Side-chain replacements in a minibinder against a DUF1579 protein

The starting design is a 93-residue helical minibinder that lays its fourth helix against the strands and loops of its target, a DUF1579 domain-containing protein from the Terrabacteria group. Every structure and outcome here is computed, and none is measured.

Target sequence, possibly one domain of the protein: MIGASAGALGIGAAALSPMTALAADSAGVVGTWDVQITDLSTPGGPATFEGVTTFAPGGVVVSMDSNGPSTGIGSWAKKPGHAFVGRFIQFGFDPQGTSKVVVSVSGKMSEEDSIAGTFTYKVYDLKGHVIFGDGNGTFTGKRFSAA

Starting binder: MSKEDLEKVAKFLEAEAERLGVDLEAVLEEEPFDEEQVAFLEEIAELIAEALDAGSAAGLLSAYLSVNRYFGLTNQKDVVKALSRVVVKGYRA

Co-folded model of the target and the binder:
Amino acid sequence: MIGASAGALGIGAAALSPMTALAADSAGVVGTWDVQITDLSTPGGPATFEGVTTFAPGGVVVSMDSNGPSTGIGSWAKKPGHAFVGRFIQFGFDPQGTSKVVVSVSGKMSEEDSIAGTFTYKVYDLKGHVIFGDGNGTFTGKRFSAA
Amino acid sequence: MSKEDLEKVAKFLEAEAERLGVDLEAVLEEEPFDEEQVAFLEEIAELIAEALDAGSAAGLLSAYLSVNRYFGLTNQKDVVKALSRVVVKGYRA
């Protein structure tokens, strides 16, 4: 019997199994990913850089890249077949003014430890005008574990 | 703008025009920009020269965004067209 009275009963046995199994089953796309990014739209030709992306429970995505100005924050959703979509916002700080970058991603997870997909982006001024509308590229990533 | 920088940026823009499918011959026959517009585009061309020297993709993108902001443009083709009307035309003159 698991029901604990003070000191003798409740602690060790009640803490097991069903909750641990549920947490493991919820890993999926959820987690942190070390991402290699290829921007196919870069002036002068394609450019590569790194990123770190976390897909959190509750549909929140946070993404940083080694070329980007600000941390991107946005929303993601699971799709059939271990696929996912997401959109996030970054801010760019140039001498000519601040810009807003909206990134849309579409990808798939495989082997529980790899992701790959495509993205598009648009850059806006802060009045909402598009100032770069043909951003696109690809990504691959590996799960970045705590240990 | 130095003659060396003018050549560097003009050749970069010629390669960009090829990459993006821009008809440079048609662009170079377009109506000239006014004095203020030319001065702006020459300033951006200097930033492009600096970005090329540094190997800075971020610098190139920033320069393109600046042209788009100034002219109300939205894509790379239009940036390359605008810059070429000054820089490639000036280099070939």
């Amino acid at each position: 019997m698991i029901g604990a009275s003070a000191g003798a009963l409740g602690i060790g046995a009640a803490a097991l199994s069903p909750m641990t199994a549920l947490a493991a089953d919820s890993a999926g796309v959820v987690g942190t990913w070390d991402v290699q990014i290829t921007d196919l739209s870069t002036p002068g030709g394609p450019a590569t850089f790194e990123g770190v992306t976390t897909f959190a429970p509750g549909g929140v995505v946070v993404s940083m890249d080694s070329n980007g100005p600000s941390t991107g924050i946005g929303s993601w959703a699971k799709k059939p077949g271990h696929a996912f979509v997401g959109r996030f916002i970054q801010f760019g700080f140039d001498p000519q003014g601040t810009s807003k970058v909206v990134v849309s991603v579409s990808g798939k997870m495989s082997e529980e430890d790899s992701i790959a997909g495509t993205f598009t982006y648009k850059v806006y001024d802060l009045k909402g005008h598009v100032i770069f509308g043909d951003g696109n590229g690809t990504f691959t990533g590996k799960r970045f574990s705590a240990a | 703008m130095s003659k060396e920088d003018l050549e560097k940026v003009a050749k970069f823009l010629e390669a960009e025009a090829e990459r993006l499918g821009v008809d440079l011959e048609a662009v170079l026959e377009e109506e000239p920009f006014d004095e203020e517009q030319v001065a702006f585009l020459e300033e951006i061309a200097e930033l492009i020269a600096e970005a090329l020297d540094a190997g800075s993709a971020a610098g190139l993108l920033s320069a393109y965004l600046s042209v788009n902001r100034y002219f109300g443009l939205t894509n790379q083709k239009d940036v390359v067209k605008a810059l070429s009307r000054v820089v490639v035309k000036g280099y070939r003159a």

The binder's first, fourth and fifth helices gather around the target loop from Ser41 to Gly45. The fourth also reaches the target's Val123, Ile131 and Phe132 and the stretch from Gln96 to Thr98. Each variant is made from, and compared with, the best design so far, called the template. Replacements are always in the binder.

1. In the first helix, Arg19 rests on the target's Gly45, while Gln76 in the fifth hydrogen-bonds to the backbone of Ser41 and touches Phe132. What does R19E/Q76Y do? Predicted affinity decreases sharply, and no reliable binding arrangement emerges. The charge reversal, the bulky ring or both could be responsible.

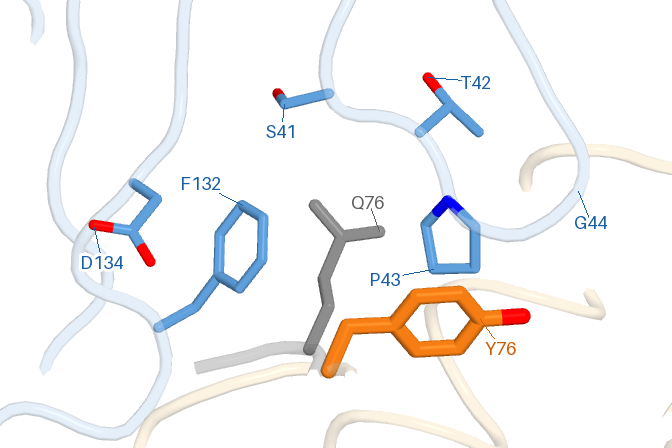
Q76Y is shown near the target's Ser41, Pro43 and Phe132, with the old side chain gray, the new one orange and target residues blue. Throughout, dashed lines are the polar contacts of just the one model drawn; some don't hold up in repeat predictions, and the text doesn't count them.

2. Ser62, in the fourth helix, only grazes the target's Asp94 and Pro95. How does S62L compare? It ranks about level with the template, which stays. Leucine lies against Asp94, and the binder's Arg69 gains a salt bridge to that aspartate, but the added contacts bring no clear benefit.

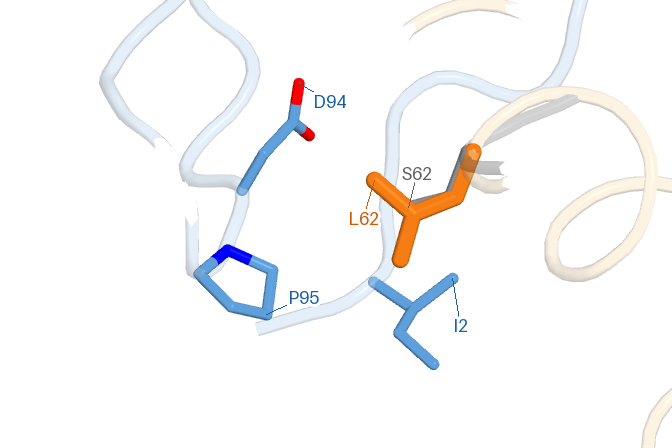
S62L is shown with the target's Asp94 and Pro95.

3. The ring of Tyr64, also in the fourth helix, lies against the target's Pro43. What follows from Y64L? The variant ranks far lower, and its placement on the target becomes uncertain. Aromatic faces stack well on proline, and a branched leucine probably cannot supply that flat surface.

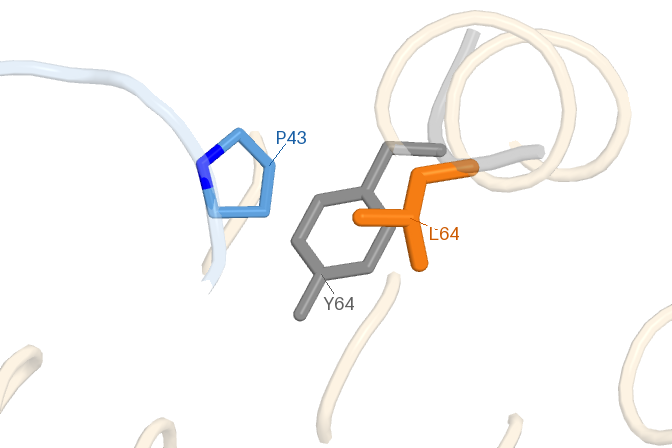
Y64L is shown beside the target's Pro43.

4. In the first helix, Phe12 covers the target's Gly44 and Glu16 hydrogen-bonds to its backbone. How does F12E/E16Q fare? The pair is computed to be unfavorable. Glu12 hardly reaches Gly44, Gln16 touches it without the hydrogen bond, and the binder's Arg19 leaves Gly45. A looser hold on this loop is the likely cause, though the replacements cannot be judged separately.

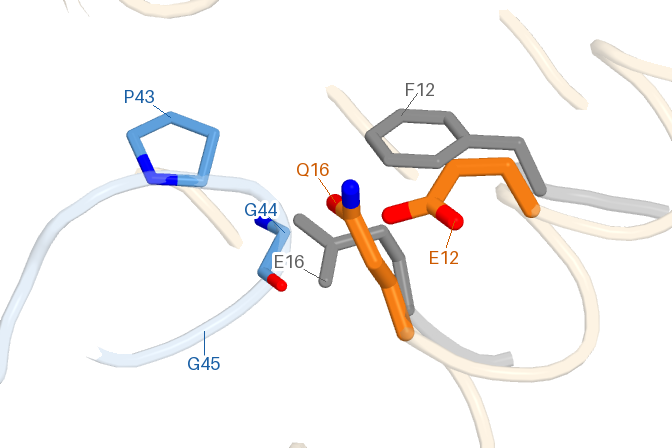
F12E/E16Q is shown with the target's Pro43, Gly44 and Gly45.

5. Gln76 meets the target at Phe132 and the backbone of Ser41. What is the effect of Q76V? Predicted affinity is essentially unchanged, and the template stays. Valine still touches Phe132, though the hydrogen bond goes, as does the contact of the binder's Leu61 with Phe132. The bond to Ser41 appears dispensable.

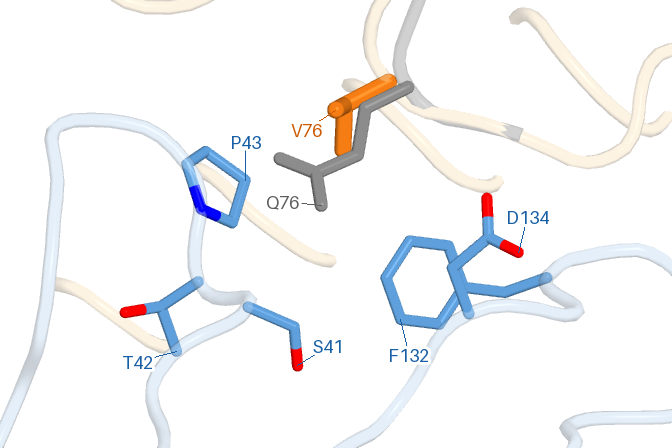
Q76V is shown near the target's Ser41 and Phe132.

6. Tyr64 sits on the target's Pro43, and one turn along, Asn68 touches Ile131 and hydrogen-bonds to its backbone. Where does Y64P/N68D rank? It ranks far lower, with no dependable model of the complex. Proline removes the ring and may distort the helix, while aspartate puts a charge beside a hydrophobic residue. Either could contribute.

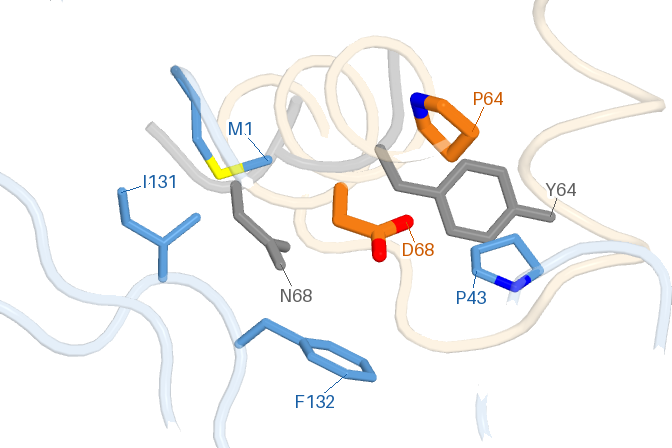
Y64P/N68D is shown with the target's Pro43, Ile131 and Phe132.

7. Thr74, in a binder loop, touches the target's Val130 and makes a backbone-to-backbone hydrogen bond with Gly133. What comes of T74V? The rank hardly moves, so threonine stays. Valine has nearly the same shape and preserves both interactions, suggesting that the hydroxyl adds little.

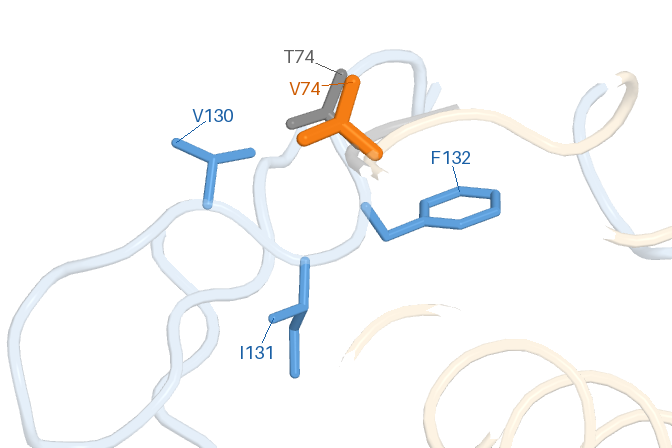
T74V is shown beside the target's Val130, Ile131 and Phe132.

8. With Tyr64 on the target's Pro43 and Asn68 bonded to the backbone of Ile131, what does Y64H/N68K do? It is computed to be strongly unfavorable. His64 still meets Pro43, and Lys68 keeps the hydrogen bond but not the packing on Ile131. Elsewhere the binder gains contacts with Asn67, Pro95 and Tyr121 and loses those with Gly45, Gln96 and Val130. A smaller, more polar ring or a long charged chain may unsettle the fit.

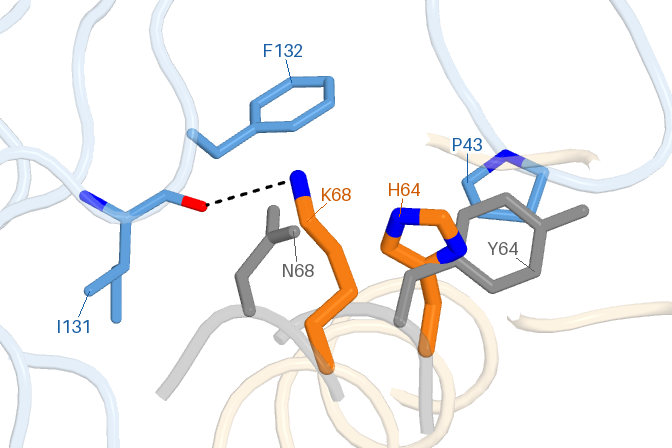
Y64H/N68K is shown with the target's Pro43, Ile131 and Phe132.

9. Ser66, in the fourth helix, lies against the target's Gln96. How does S66N compare? Predicted affinity stays about the same, and serine is retained. Asparagine makes the same contact, so either small polar side chain seems to serve.

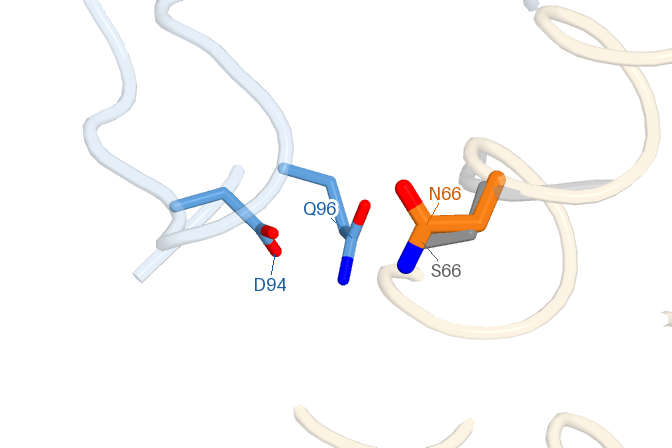
S66N is shown near the target's Asp94 and Gln96.

10. Leu60, in the fourth helix, presses on the target's Pro43. What happens with L60F? The variant ranks lower. Phenylalanine reaches both Pro43 and Gly44, and the binder's Ser62 gains a hydrogen bond to Gln96. These contacts do not explain the decline, although crowding by the larger ring is possible.

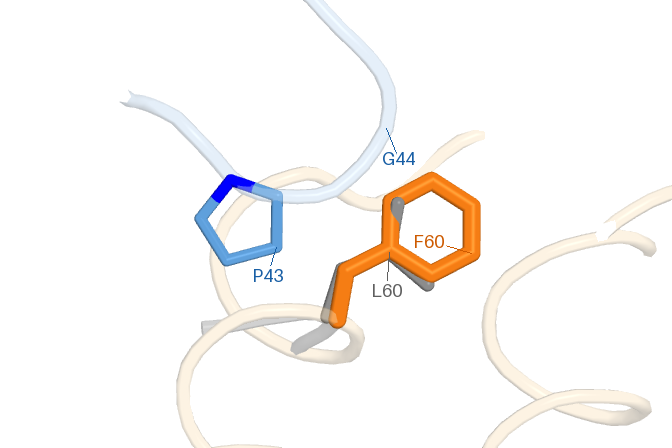
L60F is shown beside the target's Pro43 and Gly44.

11. Leu65, in the fourth helix, fits against the target's Val123, Ile131 and Phe132, and Gln76 contacts Ser41 and Phe132. What is the result of L65G/Q76E? Predicted affinity decreases. Gly65 only brushes Ile131, Glu76 keeps faint contacts, and the binder's Thr74 lets go of Val130 and Gly133. Uncovering the hydrophobic patch is a plausible cause, but the new charge may share the blame.

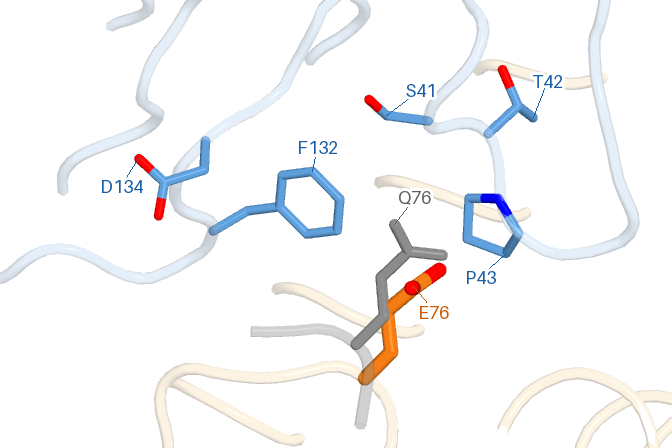
Q76E is shown near the target's Ser41, Pro43 and Phe132.

12. Glu16 hydrogen-bonds to the backbone of the target's Gly44. How does E16L fare? It ranks far lower. Leucine touches Pro43 but cannot form the bond, and the binder's Arg19 and Gln76 lose their contacts with Gly45 and Phe132, respectively. The carboxylate probably anchors the loop by accepting a hydrogen bond from its backbone.

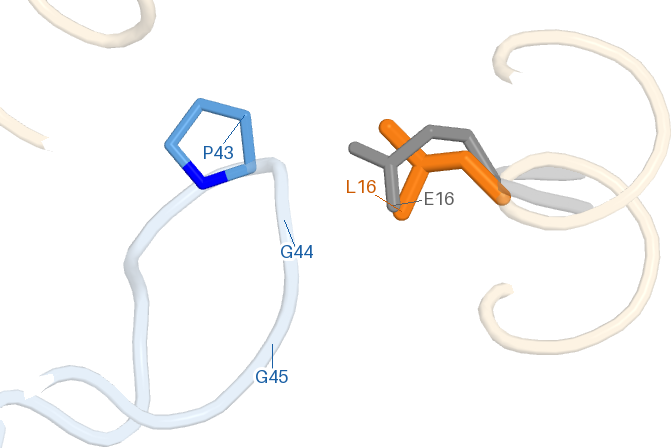
E16L is shown with the target's Pro43, Gly44 and Gly45.

13. Glu16 is bonded to the target's Gly44, and Leu61 in the fourth helix touches Pro43 and Phe132. What does E16W/L61I do? Predicted affinity decreases greatly, and the binder finds no convincing position. Losing the carboxylate fits the result of variant 12, although tryptophan's bulk or isoleucine's branching could also matter.

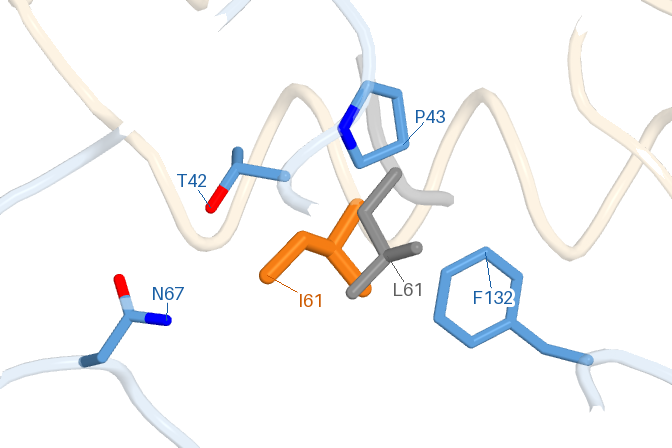
L61I is shown near the target's Thr42, Pro43, Asn67 and Phe132.

14. Leu65 covers the target's Val123, Ile131 and Phe132. What follows from L65Y? Predicted affinity increases, and this variant becomes the template. Tyrosine meets the same residues, probably covering them more fully with its broad ring. The binder's Phe12 and Glu16 now also touch Pro43 and its Leu61 reaches Thr42, while Arg19 leaves Gly45.

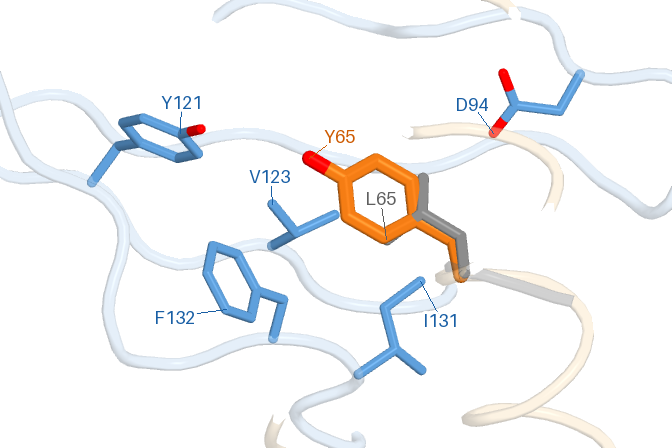
L65Y is shown with the target's Val123, Ile131 and Phe132.

15. Leu61 now lies against the target's Thr42 and Pro43, and Tyr64 against Pro43. Where does L61Q/Y64F rank? It ranks higher, and both replacements join Tyr65 in the template. Gln61 keeps leucine's packing and adds hydrogen bonds to the target's Asp39, Asn67 and Tyr121. Phe64 stays on Pro43, while the binder's Asn68 loses its bond to Ile131. An amide that satisfies nearby polar groups is a plausible reason for the gain, but neither replacement is tested alone.

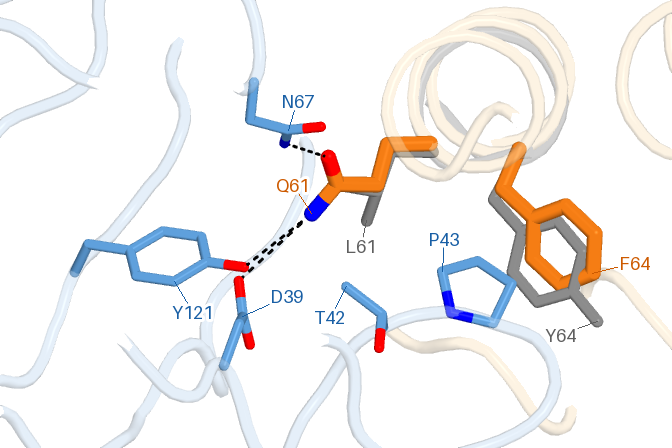
L61Q/Y64F is shown with the target's Asp39, Pro43, Asn67 and Tyr121.

16. Gln61 bonds to the target's Asp39, Asn67 and Tyr121, and Phe64 rests on Pro43. What is the effect of Q61N/F64Y? The pair is computed to be unfavorable. Asn61 loses those hydrogen bonds, while Tyr64 holds the proline contact. The binder's Asn68 regains its bond to Ile131, and its Ala57 leaves Phe49. Asparagine is probably too short, although the restored hydroxyl at position 64 may also count.

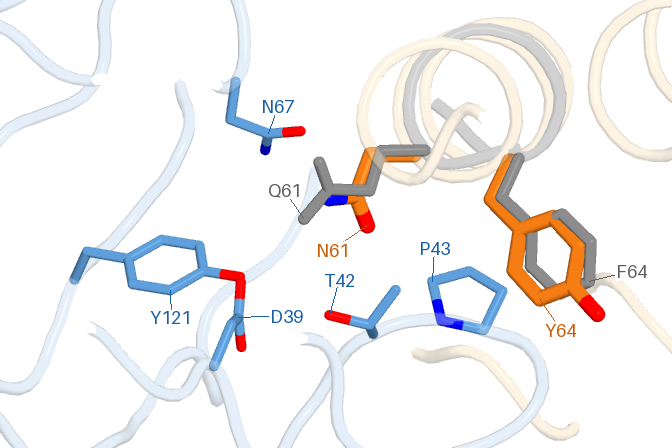
Q61N/F64Y is shown with the target's Asp39, Pro43, Asn67 and Tyr121.

17. Phe12 covers the target's Pro43 and Gly44, whereas Phe40 in the third helix just skims Gln96. How does F12H/F40L compare? Predicted affinity decreases sharply. His12 scarcely meets Gly44, and Leu40 has no lasting contact with the target. The binder also loses its contact with Phe49 and its hydrogen bonds to Asp39 from Gln61 and to Asn67 from Ala58. Poorer cover of the loop may be the cause, or Phe40 may support the binder's own fold.

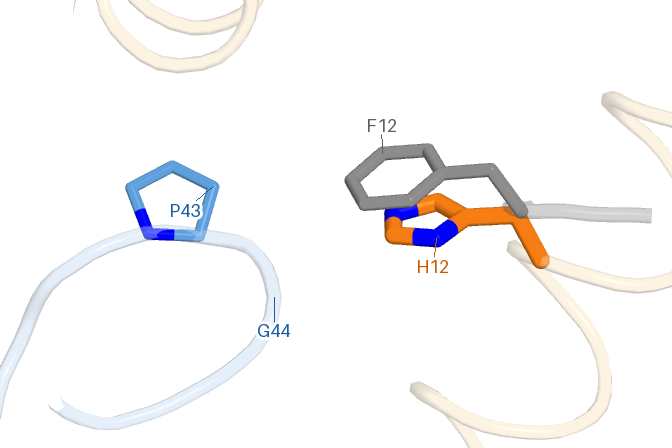
F12H is shown beside the target's Pro43 and Gly44.

18. Ala57, in the fourth helix, sits against the target's Phe49. What comes of A57D? The variant ranks lower. Aspartate touches Ala47 instead of Phe49, suggesting that a charged group is poorly suited to this nonpolar spot.

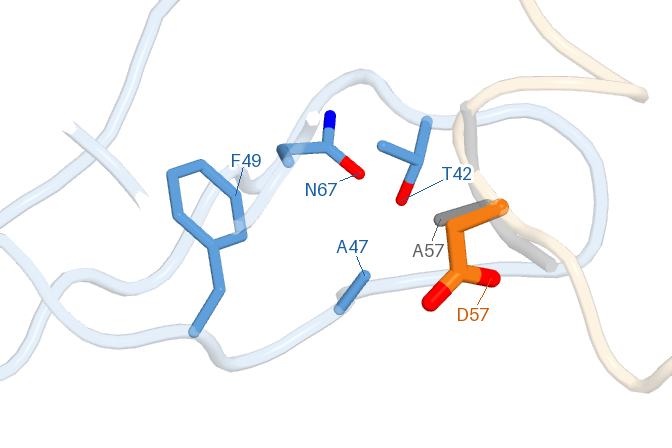
A57D is shown near the target's Ala47 and Phe49.

The best design is variant 15, carrying L61Q/Y64F/L65Y. It ranks far higher than the start, and its interface is predicted with confidence.

Final binder: MSKEDLEKVAKFLEAEAERLGVDLEAVLEEEPFDEEQVAFLEEIAELIAEALDAGSAAGLQSAFYSVNRYFGLTNQKDVVKALSRVVVKGYRA

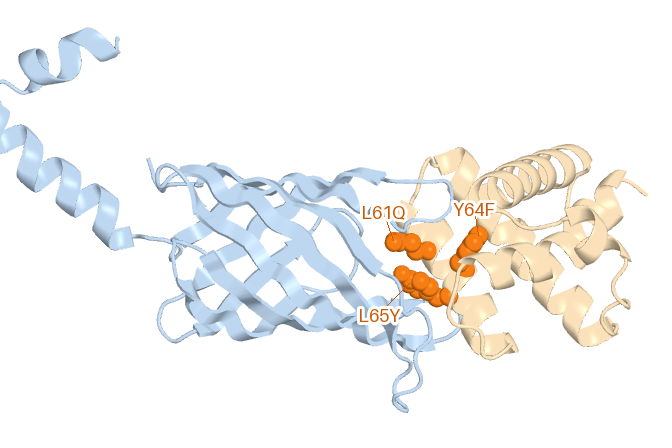
The final complex is shown with the target pale blue, the binder pale orange and the side chains that differ from the start as orange spheres.

The predictions favor a close hold on the target's Pro43 and Gly44, with phenylalanine at binder position 12, glutamate at 16, leucine at 60, and phenylalanine or tyrosine at 64. They favor tyrosine at 65 over the target's Val123, Ile131 and Phe132, and alanine at 57 against Phe49. At 61, glutamine appears long and polar enough to reach the target's Asp39, Asn67 and Tyr121, though that evidence comes from paired replacements. Binder positions 62, 66, 74 and 76 each tolerate the single replacement tried, without gain.

The predictions argue against leucine at 16 or 64, a bulky ring at 60 and a negative charge at 57. Less directly, they discourage polar residues at 12, a shorter amide at 61 and glycine at 65. Extra contacts alone do not raise predicted affinity, and the favored side chains seem to be those whose size and polarity match the surface they face.